The starting design is a 126-residue nanobody directed at mycoredoxin 1 from Corynebacterium, and the model cannot settle on how it sits against that target. All the structures here are predictions, and each effect comes from comparing modelled interfaces, with nothing measured. Residues are numbered sequentially along each chain, not by an antibody scheme.

Target: MSDPVTIYMTDWCPFCKKLISNLDRTETPYTLINVDEDTEAATWVESVNEGNRVVPTVRYSDGTHATNPPAGDVRGKHAELSA

Starting nanobody: QVQLVESGGGLVQAGGSLRLSCAVSGRTSDDYADGWFRQAPGKEREFVATIEDEDDIILYADSVKGRFTISRDTAKNMVFLQMNSLKIEDTALYYCAVFAMIRDEETGNDYLEDYWGQGTQVTVSS

This is the structural model for those sequences.
């Protein structure tokens, strides 16, 4: 994946919109994957959340992930991965 | 155990206003987001507005920005949608929804529960 931050989300999830809105406000770049439209993405999200499709789940380019992270954590990790 | 009762729908002339109300009971101390969604006949349900409980972050669909206002009375457990400058295309069944992000403290994982009302009809006439 080309971006340091990938957000697994749904279009109607208020927690997803909260995270995305906060990242937009600080101009933190990301890629979105809608798990309602991508079966492989949904499977991966379930695999890192004990079988539950929890959104938002963020995947980083270094192979780590975070389930429902605060925007500040995502922004900091993005800066670290972009240095 | 979250229970939702919507009210305030009805027939209104284009350009008019309505205020929708949603009485919410059964909340715990978990993180909540409250919202309004709508569905017109033959269309998919669409997001209208959300308000997140702890940070009061408010989001609107582009089609309603500047015309609709979501608000909350936390003491009364009420969520409102003030709809102004109504258009014929706002005609839909409007749903109140509550989303709870719940932490399983034994595993440390979060999971999402969603709760929906039965809907209240808004019909906008020319």
């Amino acid at each position: 994946m080309s971006d340091p931050v990938t957000i697994y989300m749904t279009d109607w999830c208020p927690f997803c919109k909260k995270l995305i809105s906060n990242l937009d406000r600080t101009e933190t770049p990301y890629t979105l994957i809608n798990v309602d439209e991508d079966t492989e993405a949904a499977t991966w999200v379930e695999s890192v959340n004990e079988g539950n499709r929890v959104v938002p789940t963020v995947r980083y380019s270094d192979g780590t992930h975070a389930t429902n992270p605060p925007a500040g954590d995502v922004r900091g990790k993005h800066a670290e991965l972009s240095a | 155990q979250v229970q939702l009762v919507e009210s305030g729908g009805g027939l209104v002339q284009a350009g008019g206003s309505l205020r929708l109300s949603c009485a919410v009971s059964g909340r715990t101390s978990d993180d909540y987001a409250d919202g309004w969604f709508r569905q017109a006949p033959g269309k998919e349900r669409e997001f209208v507005a959300t308000i997140e409980d702890e940070d009061d972050i408010i989001l609107y669909a582009d089609s309603v920005k500047g015309r609709f206002t979501i608000s909350r009375d936390t003491a009364k457990n009420m969520v409102f949608l003030q709809m102004n400058s109504l258009k014929i295309e706002d005609t839909a069944l409007y749903y109140c929804a509550v989303f709870a992000m719940i932490r399983d403290e034994e595993t440390g994982n979060d999971y999402l529960e969603d709760y929906w009302g039965q809907g209240t009809q808004v019909t906008v006439s020319s």

The first trial is L59D, in the nanobody's CDR2, and predicted binding is weaker. The substitution trades a hydrophobic side chain for a short, negatively charged one. Neither version has a reliable placement on the target, so there are no contacts to explain the difference. The starting design remains the incumbent, the best so far and the basis for the next trial.

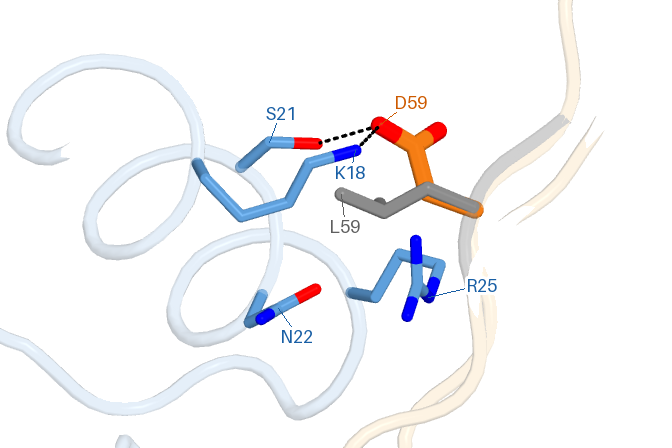
L59D, with the old binder laid onto the new pose, showing the old side chain in gray, the new one in orange and target residues K18, S21, N22 and R25 in blue. Each close-up shows one of several predicted models, with close polar atoms joined by dashes; the text follows the consensus of the predictions, so the two can differ.

Trial 2 makes T50S, also in CDR2, and the calculation disfavors it. Serine keeps threonine's hydroxyl and gives up its methyl group. The pose is uncertain both before and after, so we cannot tie the loss to any particular contact. Threonine stays.

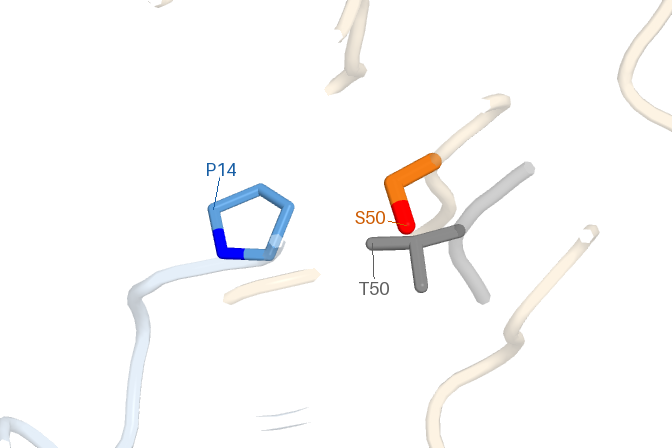
T50S, shown with target residue P14.

Trial 3 puts N109R into CDR3, and the design is far more likely to bind, by the model. For the first time the nanobody takes up a well-defined position, in which R109 forms a salt bridge with E50, in a loop of the target. Arginine has both the reach and the positive charge that asparagine lacks, and the pairing plausibly helps fix the orientation. With the complex defined, we can also see CDR2 lying against the target's W12, P14, K17 and K18. The N109R design becomes the incumbent.

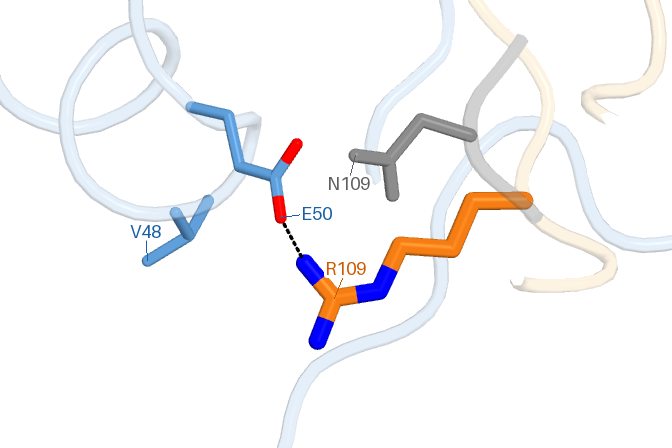
N109R, shown with target residues V48 and E50.

In trial 4 the substitution is L59H in CDR2, and it is predicted to bind much worse. The incumbent's L59 rests against the target's W12, P14 and K17, where an indole, a proline ring and presumably the aliphatic stem of the lysine offer a nonpolar surface. With histidine the model no longer places the nanobody reliably. A flat, polar ring seems a poor replacement for leucine here, and it is not kept.

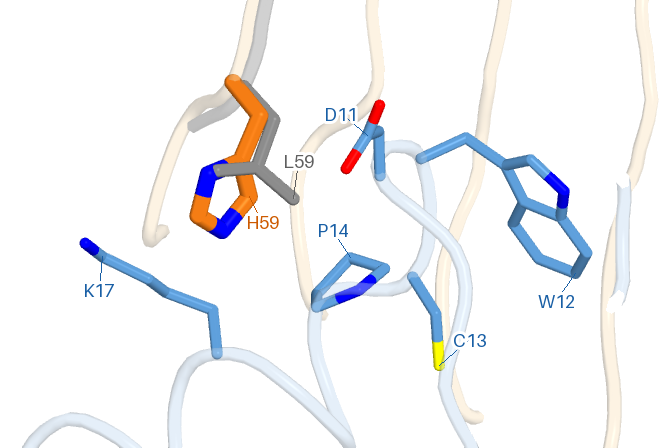
L59H, with the variant laid onto the earlier design's pose, near target residues D11, W12, C13, P14 and K17.

Trial 5 tests I57M, in the same loop, and the calculation strongly disfavors it. The nanobody's I57 lies against P14, K17 and K18 on a target helix, and with methionine the pose becomes uncertain. Both side chains are hydrophobic, so that property alone is not enough. The compact, branched shape of isoleucine probably matters, and I57 is retained.

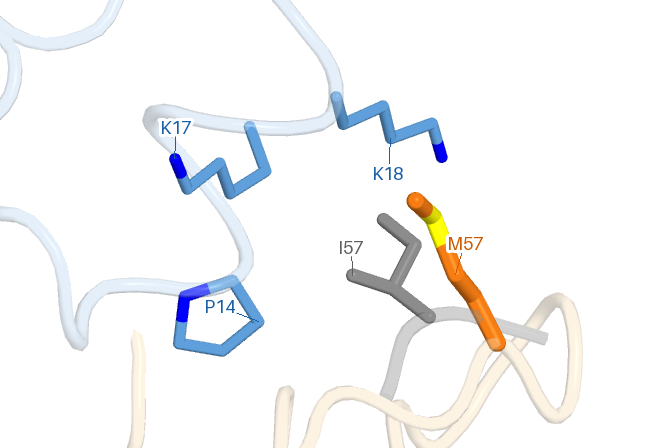
I57M, shown with target residues P14, K17 and K18.

Trial 6 is L59N in CDR2, and predicted binding is much weaker. Leucine's fit against the target's W12, P14 and K17 again gives way to a complex the model cannot define. Asparagine branches much as leucine does but ends in a polar amide, which suggests that this spot needs nonpolar character as well as a suitable outline. The incumbent is unchanged.

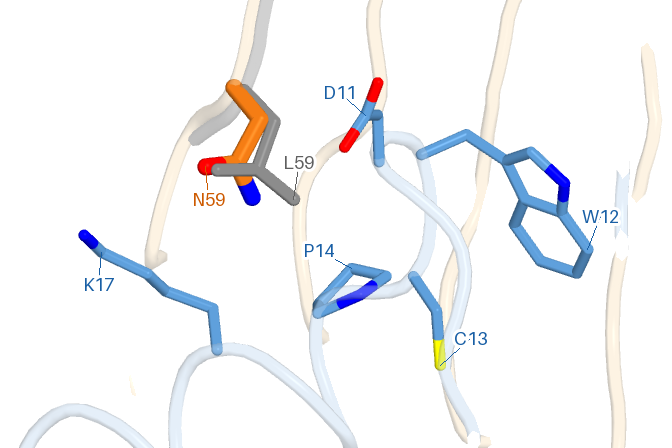
L59N, with the variant laid onto the earlier design's pose, near target residues D11, W12, C13, P14 and K17.

Trial 7 reverses a charge in CDR2 with E52R, and the design is predicted to bind better. The glutamate touches the target's P14, whereas the arginine touches both P14 and F15. Elsewhere, the nanobody's D31 comes against F15 and its L112 against the target's V54, while its D55 loses contact with K18.

Charge alone would suggest the opposite result, since R52 lies close to the target's positively charged K18. My reading is that the longer side chain and the fuller coverage of F15 outweigh that repulsion. E52R joins N109R in the incumbent.

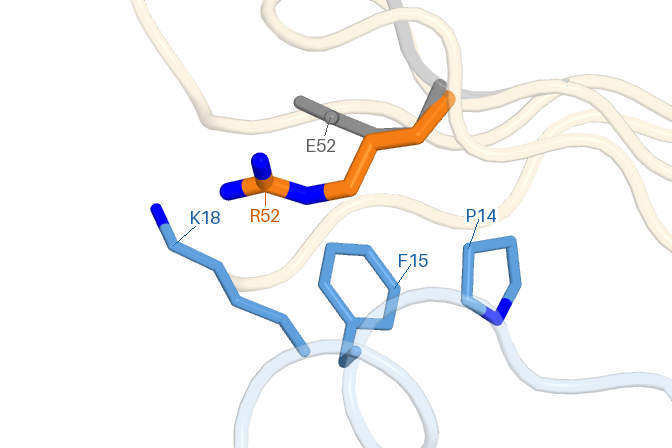
E52R, shown with target residues P14, F15 and K18.

With L112Q in CDR3, trial 8 gives a design that is far less likely to bind, by the model. Leucine contacts the target's F15 and V54, and its backbone makes a hydrogen bond to N52. Glutamine preserves that bond, which does not need a particular side chain, but loses the hydrophobic contacts. The nanobody's D31 also leaves F15, and its framework residue F47 leaves the target's D11. The backbone bond apparently cannot make up for the missing nonpolar packing, so L112 stays.

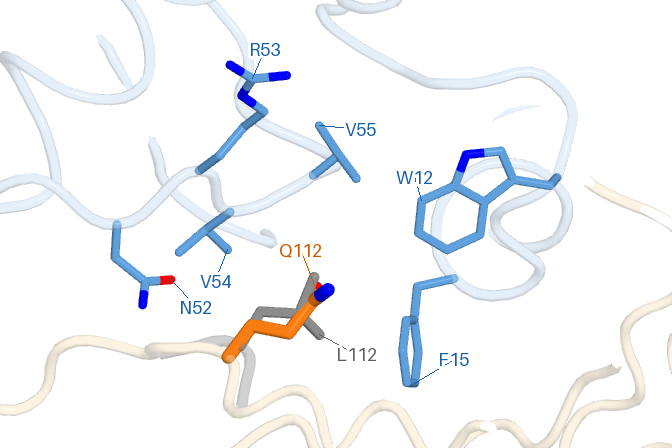
L112Q, shown with target residues W12, F15, N52, R53, V54 and V55.

Trial 9 introduces T50Y in CDR2, and predicted binding is far weaker. In the incumbent, T50 hydrogen-bonds to the backbone of the target's W12 and sits snugly against W12 and P14. With tyrosine there is no dependable pose. Its hydroxyl lies at the far end of a large ring, so it probably cannot make the same bond and may crowd the site. Threonine is kept.

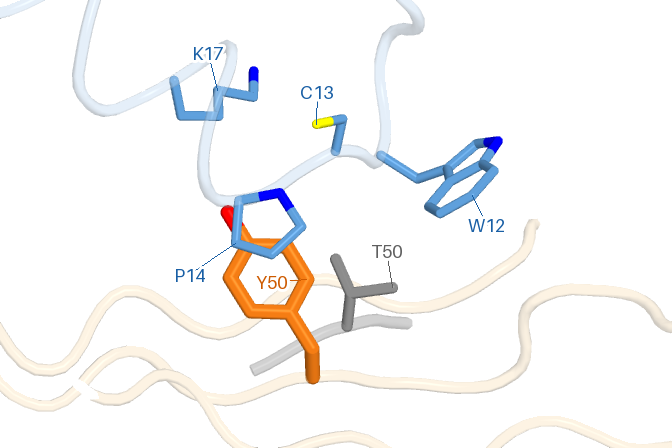
T50Y, shown with target residues W12, C13, P14 and K17.

Trial 10 makes F99L in CDR3, which the calculation disfavors by a wide margin. Both side chains touch the target's W12, although the variant loses the contacts of the nanobody's D31 with F15 and F47 with D11. Those changes do not fully explain so large a drop. An aromatic ring may meet the indole better than leucine can, or may support the surrounding loop. F99 remains.

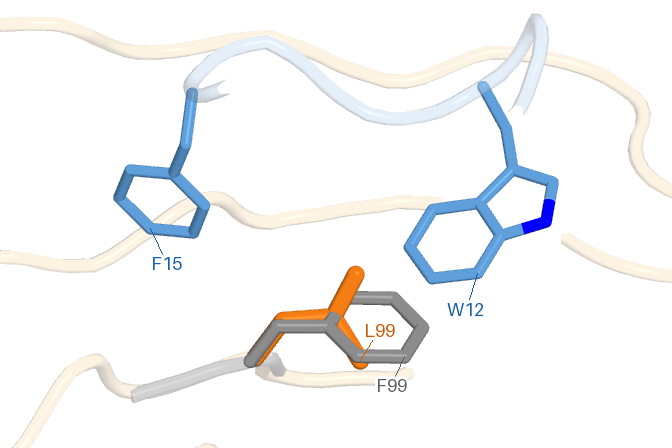
F99L, shown with target residues W12 and F15.

The substitution in trial 11 is R52Y, in CDR2, and the design is predicted to bind worse. Tyrosine still touches the target's P14 and F15, and it removes the positive charge beside K18. However, the nanobody's D31 comes away from F15, F47 from D11, and L59 from the target's C13, which it touches in the incumbent. Reaching F15 is thus not the whole story at position 52. The flexible arginine may let its neighbors seat better than a rigid ring does, and it stays.

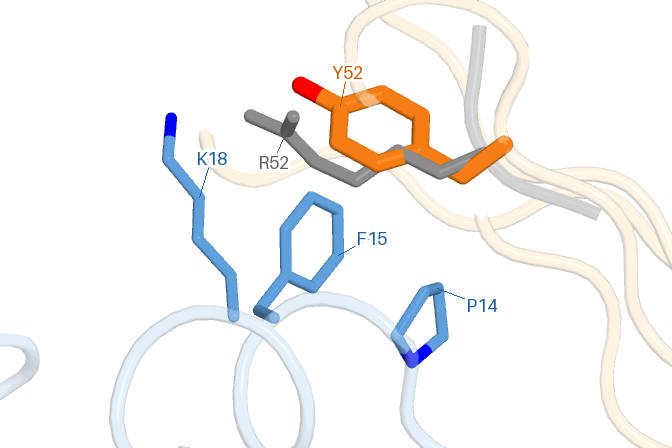
R52Y, shown with target residues P14, F15 and K18.

Trial 12 tries L59V in CDR2, and the design is less likely to bind, by the model. Leucine spans the target's W12, C13, P14 and K17, but valine reaches only K17, and the nanobody's F47 again loses D11. Valine is nonpolar and the pose survives, yet being a carbon shorter it seems unable to fill the space. The incumbent stands.

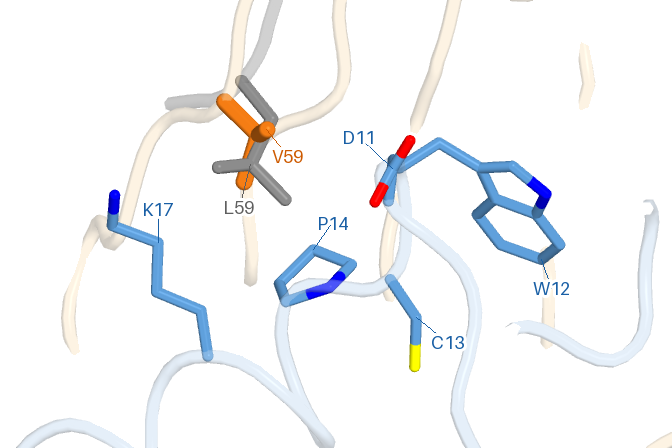
L59V, shown with target residues D11, W12, C13, P14 and K17.

Trial 13 makes L59I at the same position, and predicted binding is essentially unchanged. Isoleucine reproduces leucine's contacts with the target's W12, C13, P14 and K17. Taken together, the substitutions here point to a need for an aliphatic side chain of leucine's size, with some freedom in where it branches. The contact between the nanobody's F47 and the target's D11 disappears here too, at no evident cost, so I would not blame it alone for the losses in other trials. With nothing gained, leucine is retained.

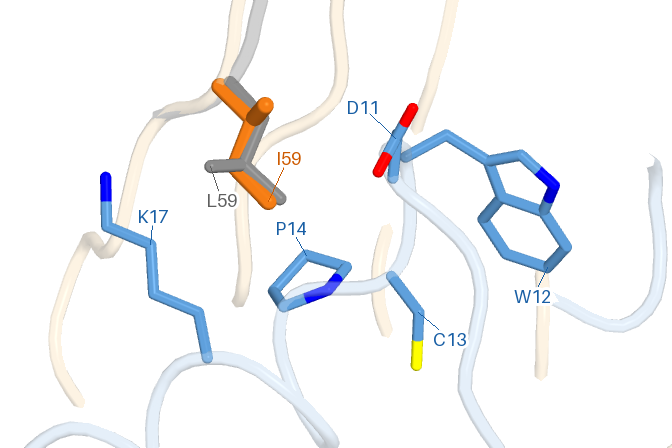
L59I, shown with target residues D11, W12, C13, P14 and K17.

In trial 14, F99W goes into CDR3, and the design is predicted to bind far worse. Phenylalanine lies against the target's W12, whereas with tryptophan the model cannot place the nanobody with any certainty. Since leucine also fared badly, neither hydrophobicity nor aromaticity seems sufficient. The space appears to be matched to a phenyl ring, and F99 is kept.

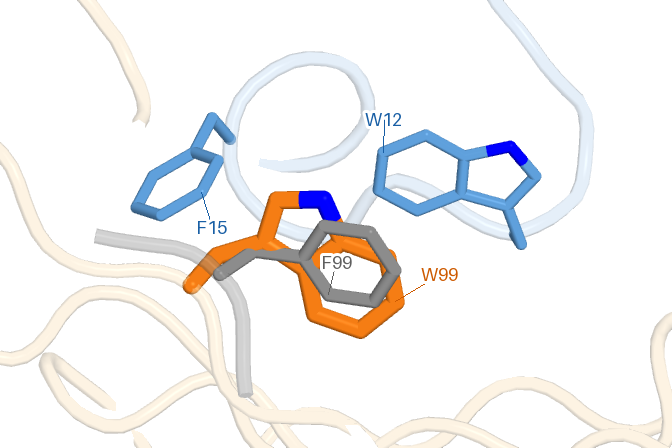
F99W, with the variant laid onto the earlier design's pose, near target residues W12 and F15.

Trial 15 is D110W, also in CDR3, and the calculation favors it. The aspartate touches the target's N68 and hydrogen-bonds to it. Tryptophan gives up that bond but lies across both N68 and T67, a strand residue, while the neighboring R109 of the nanobody adds close packing to its salt bridge with E50. The broad indole probably buries enough surface to repay the lost bond, and removing a negative charge next to R109 may also help. D110W is carried forward in the incumbent.

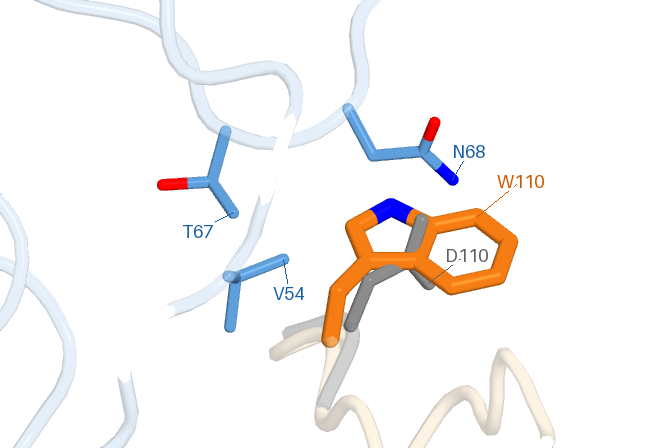
D110W, shown with target residues V54, T67 and N68.

Trial 16 places I57Y in CDR2, and the design is much less likely to bind, by the model. Isoleucine touches the target's P14, K17 and K18, but tyrosine keeps only K17, and the nanobody's F47 loses D11. The larger side chain actually covers less of the helix. As with methionine, the likely problem is shape, and isoleucine stays.

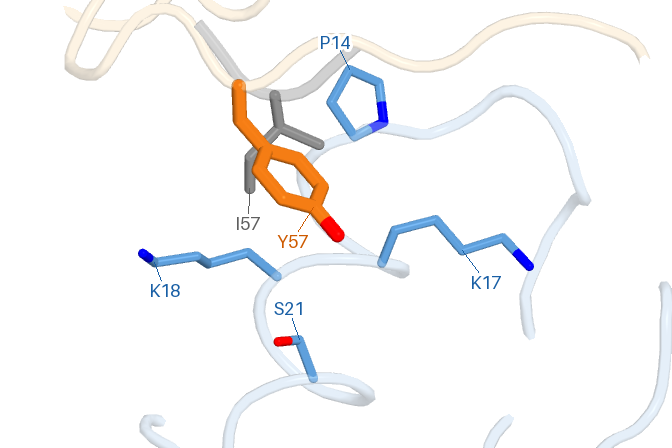
I57Y, shown with target residues P14, K17, K18 and S21.

Trial 17 makes Y32V in CDR1, and predicted binding is much weaker. The tyrosine only grazes the target's F15, yet with valine the whole pose becomes uncertain. So slight a contact does not account for the result. Y32 may instead support the conformation of the binding loops, though that is a guess. The incumbent keeps it.

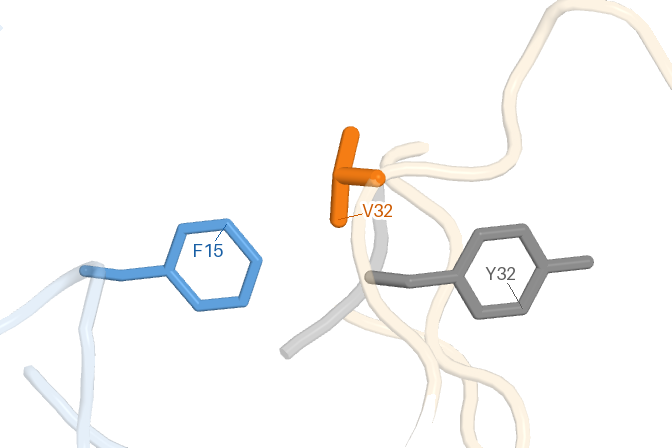
Y32V, shown with target residue F15.

Trial 18 tests L112S in CDR3, and it is disfavored by the calculation. In this incumbent, L112 contacts the target's F15 and makes its backbone hydrogen bond to N52. Serine keeps that bond and adds one from its side chain to N52, but loses F15, while the nanobody's F47 loses D11. The added bond may be why the penalty is milder than for glutamine, although the two were tested on different incumbents. In both cases a polar side chain seems unable to replace leucine's packing, and L112 is retained.

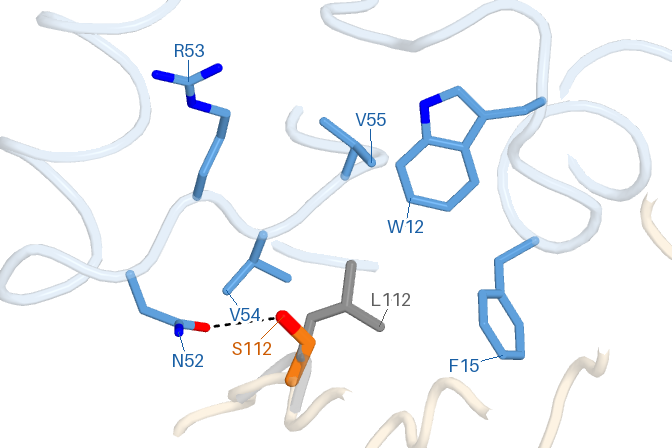
L112S, shown with target residues W12, F15, N52, R53, V54 and V55.

The best design overall is the one from trial 15, carrying E52R, N109R and D110W. It is predicted to bind far better than the start, and the model is confident of its interface.

Final nanobody: QVQLVESGGGLVQAGGSLRLSCAVSGRTSDDYADGWFRQAPGKEREFVATIRDEDDIILYADSVKGRFTISRDTAKNMVFLQMNSLKIEDTALYYCAVFAMIRDEETGRWYLEDYWGQGTQVTVSS

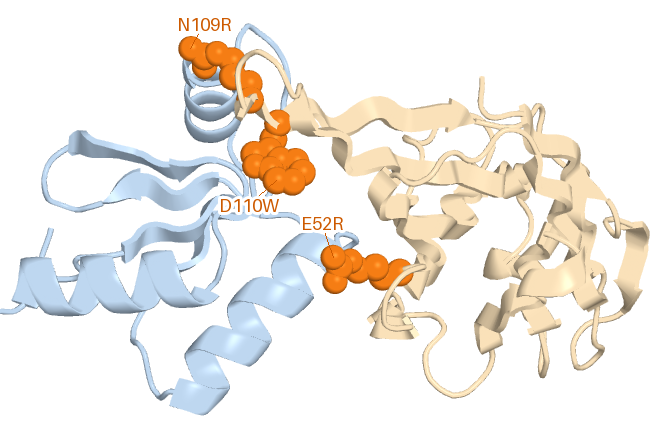
The whole final complex, with the target in pale blue, the binder in pale orange and the side chains that differ from the start as orange spheres.

What the predictions favor against this target is a closely fitted nonpolar surface around its W12, P14 and F15. The nanobody surrounds W12 with framework residues F37 and F47, along with T50, L59 and F99. It covers P14 with A33, T50, R52, I57 and L59, and F15 with D31, A33, R52, M101 and L112. Among the positions tested, the model prefers a small hydrogen-bonding threonine at 50, isoleucine at 57, leucine or isoleucine at 59, phenylalanine at 99 and leucine at 112, with tyrosine preserved at 32.

The gains in predicted binding come from around that core. The calculation favors a long, positive side chain at 109 to pair with the target's E50, a broad aromatic at 110 over T67 and N68, and arginine at 52 across P14 and F15. In the final model the nanobody's D55 also forms a salt bridge with the target's K18, though that position was never varied. The changes to avoid, by these predictions, are polar residues at 59 or 112, larger rings at 50, 57 or 99, and even conservative-looking hydrophobic swaps that alter the length or shape of a well-fitted side chain, such as I57M, L59V and F99L.